Mutating a nanobody against an AraC-like DNA-binding protein

The target was an AraC-like DNA-binding protein from Advenella incenata, or possibly one domain of it. The site considered here comprised helices and neighbouring loops, with both hydrophobic and charged side chains. All structures and binding outcomes described are computational predictions, and none came from an assay.

Target sequence: MFRSGSEADADSTGFTNGVNPSDHCLAGRVPNKQRQARHKLYTDITLWLYLNFGEASLTGTKVAQQFHISVRTLHKLFHEFNDSATFASFLNDIRMRNARNMLRDSLLGHLSVGDIGWLCGFSDSAHFGKVFKKYHSITPGQMRNRAHGDDEPEASC

Starting binder, a 119-residue nanobody: QVQLQESGGGLVQAGGSLRLSCAASGIFYGVNQMAWYRQTPGKQRERIAIIYIRGLAYYVDSVKGRFTISRDDAKNTMYLQMNSLIPEDTAVYYCNLISFVPAYDNEFWGRGTQVTVSS

In silico complex, binder last:
Amino acid sequence: MFRSGSEADADSTGFTNGVNPSDHCLAGRVPNKQRQARHKLYTDITLWLYLNFGEASLTGTKVAQQFHISVRTLHKLFHEFNDSATFASFLNDIRMRNARNMLRDSLLGHLSVGDIGWLCGFSDSAHFGKVFKKYHSITPGQMRNRAHGDDEPEASC
Amino acid sequence: QVQLQESGGGLVQAGGSLRLSCAASGIFYGVNQMAWYRQTPGKQRERIAIIYIRGLAYYVDSVKGRFTISRDDAKNTMYLQMNSLIPEDTAVYYCNLISFVPAYDNEFWGRGTQVTVSS
């Protein structure tokens, strides 16, 4: 049985721009047009990252330049809309999840571990291996070997 | 909520062509992998083509050179161009996508579209 999906989380709602300046205790609770614009910008940035995570040297500076904002603004957007992740950890999460799926894919068995690291934005295969193991608790080679063993996953490097 | 809808299936003569489309509706993050599967009655669903980031595409040997997967990210739509069709290609074709978001992965499936290749 396949998992058919889950609900997408949409955080934006239609609110009027009518926040009273004297309502300090309510200022952070009611979305306004400025917050809606920041949320759209955050969403556009994350969608762009999902499409472009494979570029090497994808830094906060490069992303900020792409969207014509400062690096400080970029970090503030992540703080406001994703307080469980920084820009750097968000990008790393995308890269590590894609690398895992590619390593587990038997159609990609002809690609080396280093090739998959490169596709996911790593220029140094040793660095890729270290980051991958830190994130997934096993090496890229072990991940591939477990996925390609149909009946009984076995540890191998 | 993301929903997938396949279209373009139908009856075609051997040697003919069809183009399948998979339109994704709804707002979602991290559509990093999209794939086509097919299934004949009594057999396991088989992935036949996959497209990754940078347009990287791979195919099983039985369709390589005849089928082309592509995607239009602006429209959230994936395509499968099927050329030189043979009766063995008769199956229900499903689109699949994986959306990566922080904390969890989500996998989505279409309802499928029938392709029938007559000899």
């Amino acid at each position: 049985m396949f998992r058919s999906g889950s609900e997408a989380d949409a955080d934006s709602t239609g609110f009027t721009n009518g926040v009273n300046p004297s309502d300090h205790c309510l200022a952070g609770r009611v979305p306004n047009k400025q917050r809606q614009a920041r949320h759209k910008l955050y969403t556009d940035i994350t969608l762009w990252l999902y499409l472009n995570f494979g570029e090497a040297s994808l830094t906060g500076t490069k992303v900020a330049q792409q969207f014509h904002i400062s690096v400080r603004t970029l970090h503030k957007l992540f703080h406001e809309f994703n307080d469980s992740a920084t820009f750097a950890s968000f990008l790393n999460d995308i890269r590590m999840r894609n690398a895992r799926n590619m390593l587990r894919d038997s159609l990609l068995g002809h690609l080396s571990v280093g090739d998959i690291g490169w596709l996911c934005g790593f220029s140094d295969s040793a660095h890729f291996g270290k980051v991958f193991k830190k994130y997934h608790s096993i090496t890229p080679g072990q991940m591939r070997n477990r996925a390609h063993g149909d009946d009984e996953p076995e540890a191998s490097c | 909520q993301v929903q997938l809808q396949e279209s373009g299936g139908g009856l075609v003569q051997a040697g003919g062509s069809l183009r399948l489309s998979c339109a994704a509706s709804g707002i979602f993050y991290g559509v990093n992998q999209m794939a086509w599967y097919r299934q004949t009655p009594g057999k396991q669903r088989e992935r036949i083509a996959i497209i990754y980031i940078r347009g990287l595409a791979y195919y099983v040997d039985s369709v390589k050179g005849r089928f082309t997967i592509s995607r239009d990210d602006a429209k959230n739509t994936m395509y499968l161009q099927m050329n030189s069709l043979i009766p063995e290609d008769t199956a229900v074709y499903y689109c699949n996508l994986i959306s990566f978001v922080p904390a969890y992965d989500n996998e989505f499936w279409g309802r499928g579209t029938q392709v029938t290749v007559s000899s």

Residues are numbered sequentially along each chain, without an antibody numbering scheme. Every mutation was in the binder, and each variant was compared with its parent, the best design up to that point. The starting nanobody could not be placed reliably on the target.

The first variant had asparagine in place of Tyr29 in CDR1, with tyrosine in place of Arg54 and isoleucine in place of Leu56 in CDR2. Computed binding went down. Neither it nor the parent had a dependable pose, so no contact could explain the decline.

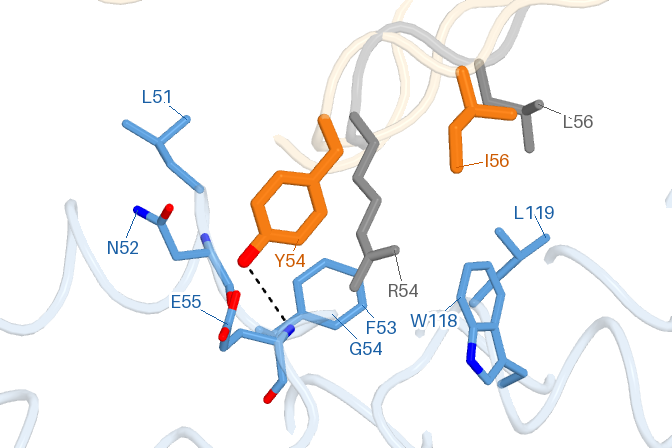
Tyrosine at 54 and isoleucine at 56 near the target's Phe53, Glu55 and Trp118, with old side chains gray, new ones orange and target residues blue. Each close-up shows one of several predicted models, with close polar atoms joined by dashes; only those that persist from model to model count as bonds in the text.

With arginine in place of Gln33 in CDR1 and glycine in place of Arg54, the modelled interaction got weaker. The pose remained uncertain, and neither mutation could be singled out.

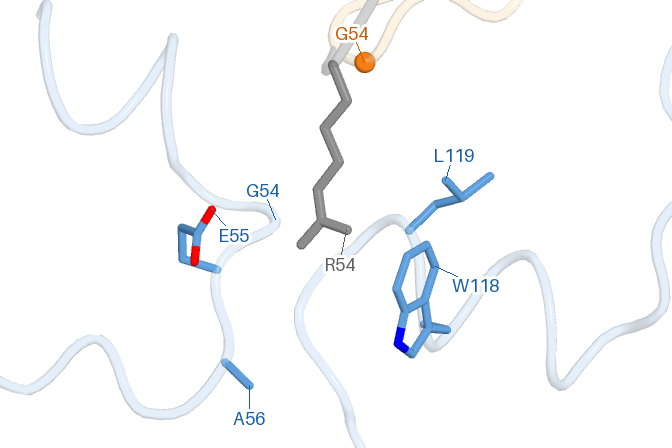
Glycine in place of Arg54, near the target's Glu55 and Trp118.

Another variant combined aspartate in place of Tyr29, asparagine in place of Arg54 and arginine in place of Val101 in CDR3. Computed binding fell, again without a trustworthy pose. All the weaker variants so far had lost Arg54, but always alongside other mutations.

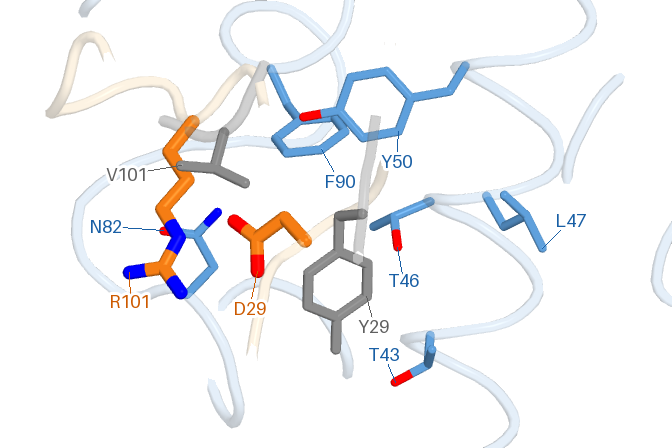
Aspartate at 29 and arginine at 101, with the target's Leu47, Tyr50 and Phe90.

Glutamate in place of Asn32 in CDR1, together with phenylalanine in place of Tyr59 in CDR2, left computed binding about level. With no reliable contacts to compare, the starting design remained the parent.

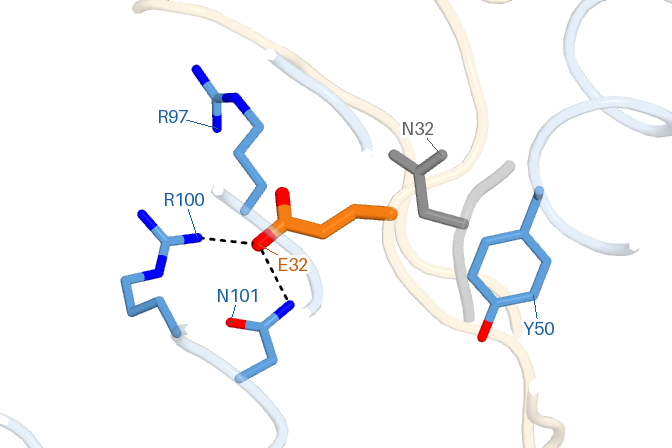
Glutamate in place of Asn32 near the target's Arg97, Arg100 and Asn101, with the old binder laid onto the new pose.

In CDR3, leucine in place of Ile98, methionine in place of Phe100 and arginine in place of Tyr104 made the modelled interaction stronger. A defined pose emerged, in which Met100 lay against the target's Arg97 and Asn98, and the binder's Arg104 formed a backbone hydrogen bond to Arg97. Leu98 made no consistent contact. Flexible methionine may have fitted this helical surface better than a rigid ring, although the mutations were not separated. All three were carried forward.

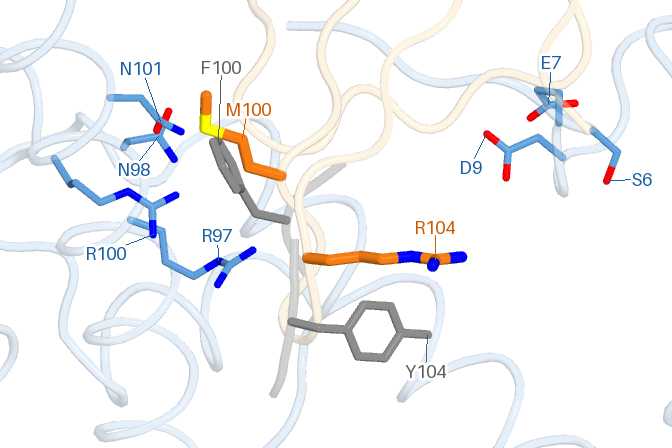
Methionine at 100 and arginine at 104, with the target's Arg97, Asn98 and Arg100.

Phenylalanine in place of Tyr29 lowered computed binding. The tyrosine had only grazed the target's Tyr50, yet without its hydroxyl the pose became uncertain. So light a contact did not explain the result.

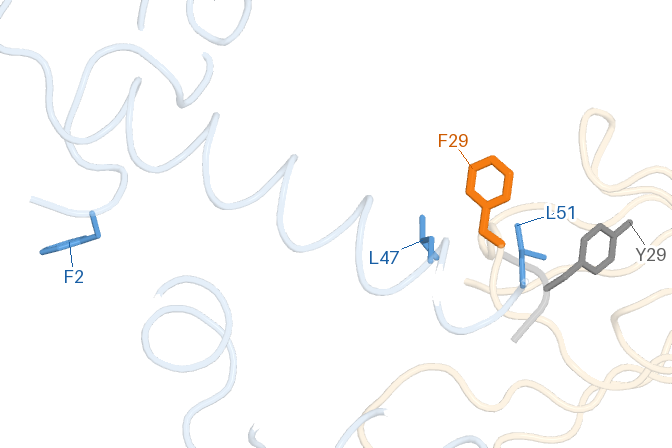
Phenylalanine in place of Tyr29, near the target's Leu47 and Leu51.

When glycine in place of Arg54 was tried alone, the modelled interaction weakened. The arginine had hydrogen-bonded to the backbone of the target's Gly54 and rested against that residue and Trp118. Glycine could offer neither the reach nor the side-chain donors, which probably explained why the pose was no longer dependable.

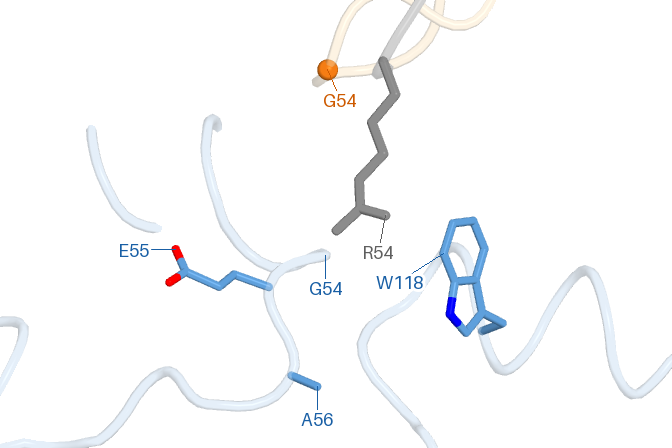
Glycine in place of Arg54, beside the target's Gly54 and Trp118.

Proline in place of Ile53 in CDR2 sent computed binding sharply up. Isoleucine had contacted the target's Phe53, whereas proline lay against both Leu51 and Phe53, and the binder's Ile50 gained contact with the target's Leu107. The compact nonpolar ring probably suited this hydrophobic patch and may also have stiffened the loop. This variant became the parent.

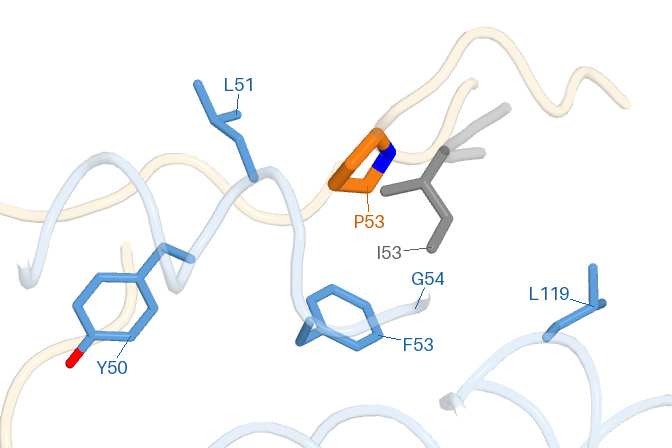
Proline in place of Ile53, with the target's Leu51 and Phe53.

With glutamine in place of Tyr52 in CDR2, the modelled interaction became much weaker. The tyrosine had packed against the target's Met102 and Leu108 while hydrogen-bonding to the target's Asp105, and the variant had no reliable pose. Glutamine can also form hydrogen bonds, so the aromatic surface and its placement of the hydroxyl were probably what mattered.

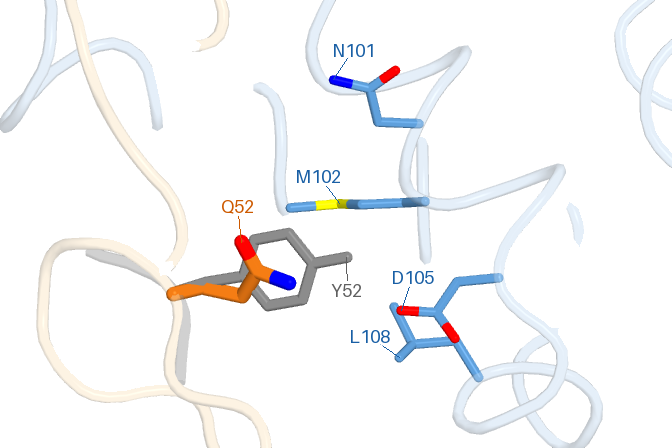
Glutamine in place of Tyr52, laid onto the earlier pose near the target's Met102, Asp105 and Leu108.

Glutamate in place of Pro53 brought a steep drop in computed binding. Where proline had met the target's Leu51 and Phe53, no contacts could now be assigned. Burying a carboxylate against these nonpolar residues would be costly, and any rigidity from proline was also gone.

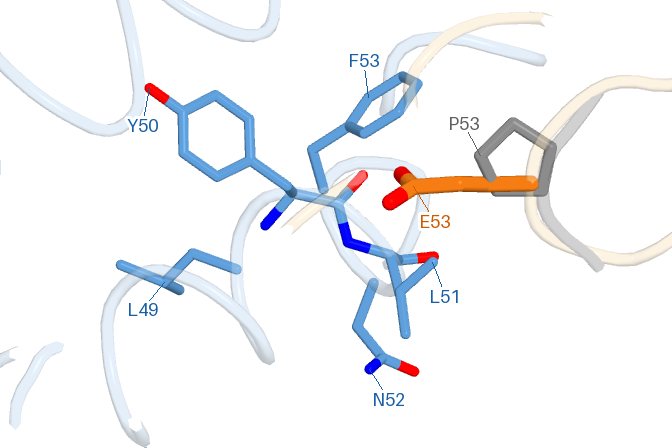
Glutamate in place of Pro53, laid onto the earlier pose near the target's Leu51 and Phe53.

Methionine in place of Tyr59 weakened the modelled interaction greatly. Both residues only brushed the target's Leu107, so the local contacts gave no explanation. The binder's Asn32, however, lost its hydrogen bond to the target's Asn98, suggesting an indirect effect on how the loops sat.

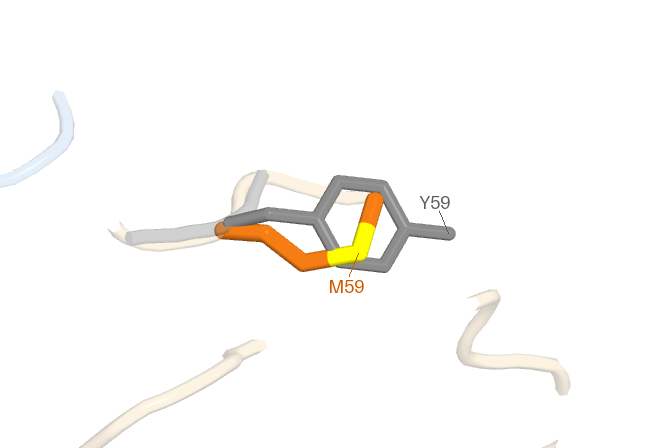
Methionine in place of Tyr59, with no target residue close enough to be drawn.

For aspartate in place of Asn32 combined with tyrosine in place of Ile50 in CDR2, computed binding went far down. The parent had used Asn32 to hydrogen-bond to the target's Asn98 and Ile50 to contact its Leu107, while the variant could not be placed with confidence. Aspartate lacks the amide donor and tyrosine may have been too bulky, so either could have been responsible.

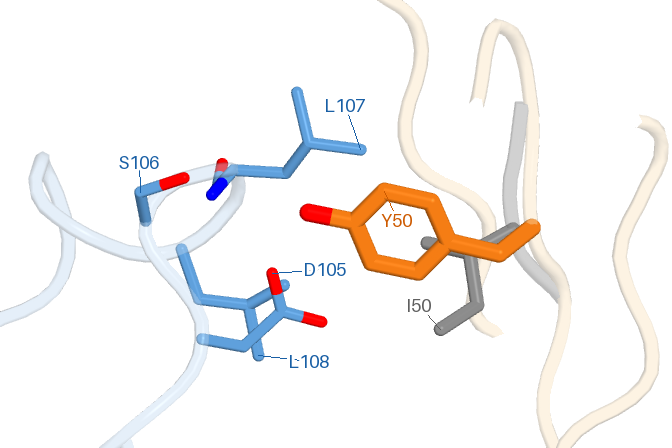
Tyrosine in place of Ile50, laid onto the earlier pose near the target's Asp105 and Leu107.

The variant with proline in place of Gln33 had a much weaker modelled interaction. Glutamine had made only glancing contact with the target's Asn101, too little to account for the loss of a defined pose. Proline may instead have distorted the backbone beside the binder's Asn32.

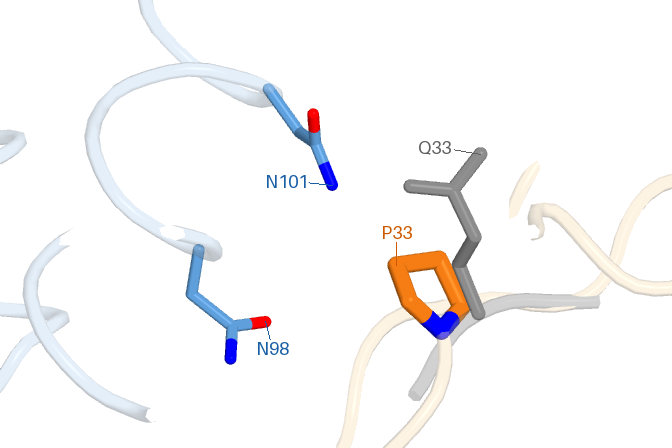
Proline in place of Gln33, laid onto the earlier pose near the target's Asn98 and Asn101.

Alanine in place of Tyr58 in CDR2, with serine in place of Val101, raised computed binding. The tyrosine had lain against the target's Leu108, His110 and Leu111, whereas alanine met Leu107 in a shifted pose. Serine kept valine's backbone hydrogen bond to the target's Arg97. The binder's Arg54 gained a salt bridge with the target's Glu55, its Leu56 moved from Leu119 to Leu108, and its Ile50 left Leu107. Removing the large ring may have let CDR2 settle differently, though a contribution from serine could not be excluded. Both mutations passed into the new parent.

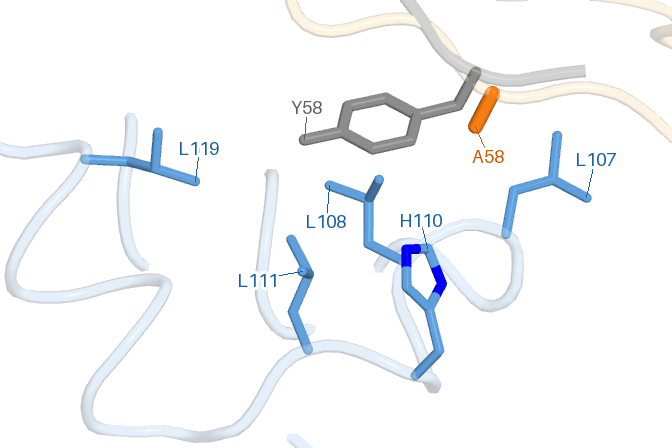
Alanine in place of Tyr58, with the target's Leu107, Leu108, His110 and Leu111.

Tyrosine in place of Asn32 and tyrosine in place of Leu56 together made the modelled interaction far weaker. Tyr32 traded asparagine's hydrogen bond to the target's Asn98 for one to Asn101 and packed against both. Tyr56 extended leucine's contact with the target's Leu108 to Leu111 and Leu119, and hydrogen-bonded to His110. As the pose shifted, the binder's Ile50 regained Leu107 and its Arg54 bonded to the backbone of Gly54. However, its Pro53 left the target's Leu51, and its Asp105 lost a salt bridge with the target's Arg100. The larger rings apparently gained local contacts at the expense of the overall fit.

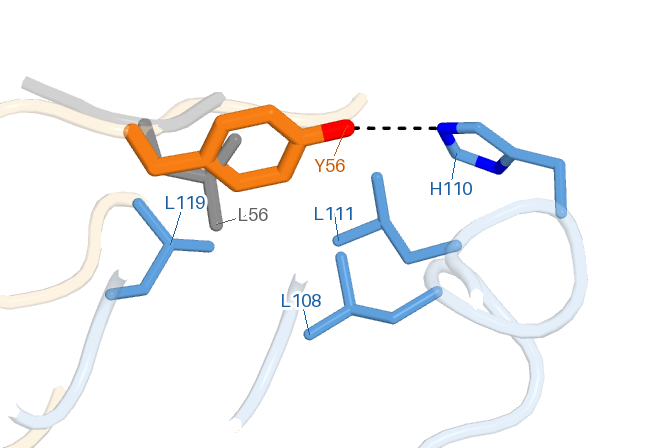
Tyrosine in place of Leu56, with the target's Leu108, His110, Leu111 and Leu119.

Glutamate in place of the binder's Asp105 in CDR3 left computed binding essentially unchanged. Both acids formed salt bridges with the target's Arg97 and Arg100 and a hydrogen bond to its Asn101, suggesting that charge mattered more than length. The parent was retained.

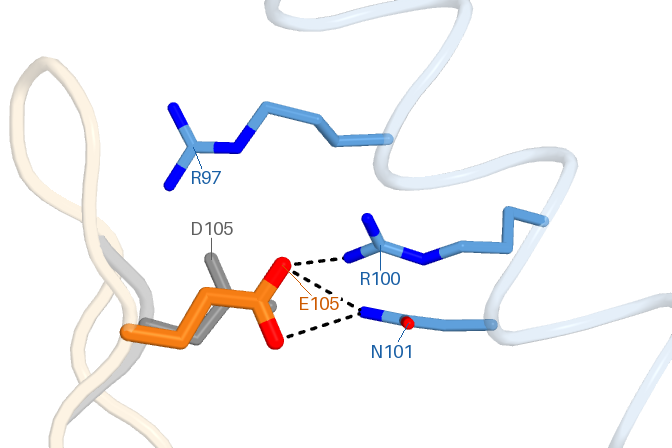
Glutamate in place of Asp105, with the target's Arg97, Arg100 and Asn101.

The best design overall thus carried Pro53, Ala58, Leu98, Met100, Ser101 and Arg104. Its computed binding was far above that of the starting nanobody, and its interface was predicted with confidence.

Final sequence: QVQLQESGGGLVQAGGSLRLSCAASGIFYGVNQMAWYRQTPGKQRERIAIIYPRGLAAYVDSVKGRFTISRDDAKNTMYLQMNSLIPEDTAVYYCNLLSMSPARDNEFWGRGTQVTVSS

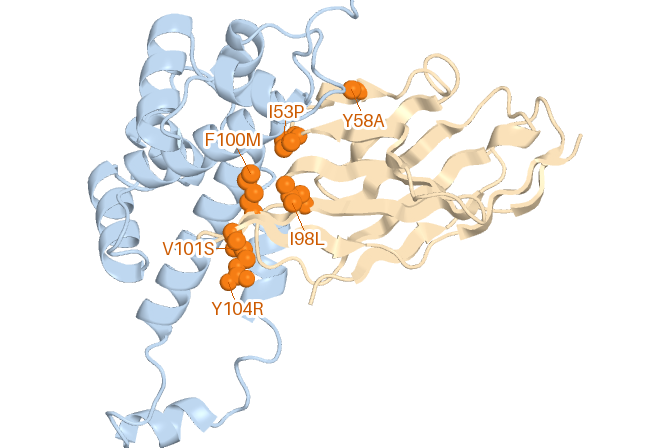
The final complex, with the target pale blue, the binder pale orange and the side chains that differ from the start as orange spheres.

In CDR2, the predictions favored proline at 53 against the target's Leu51 and Phe53, tyrosine at 52 spanning Met102, Leu108 and the target's Asp105, and arginine at 54 near Glu55. Modest nonpolar side chains at binder positions 56 and 58 met Leu108 and Leu107. In CDR3, they favored an acid at 105 facing the target's Arg97 and Arg100, methionine at 100 against Tyr50, Arg97 and Asn98, and backbone hydrogen bonds from positions 101 and 104 to Arg97. The binder's Asn32 added a hydrogen bond to Asn98. From the framework, whose contacts were not tested by mutation, Arg47 paired with the target's Asp105 and lay against Leu107, while Asp73 touched Leu51.

The predictions disfavored an acid at binder position 53, glutamine at 52, glycine at 54, proline at 33 and paired tyrosines at 32 and 56. They also argued for keeping Tyr29 and Tyr59, although these made little direct contact with the target.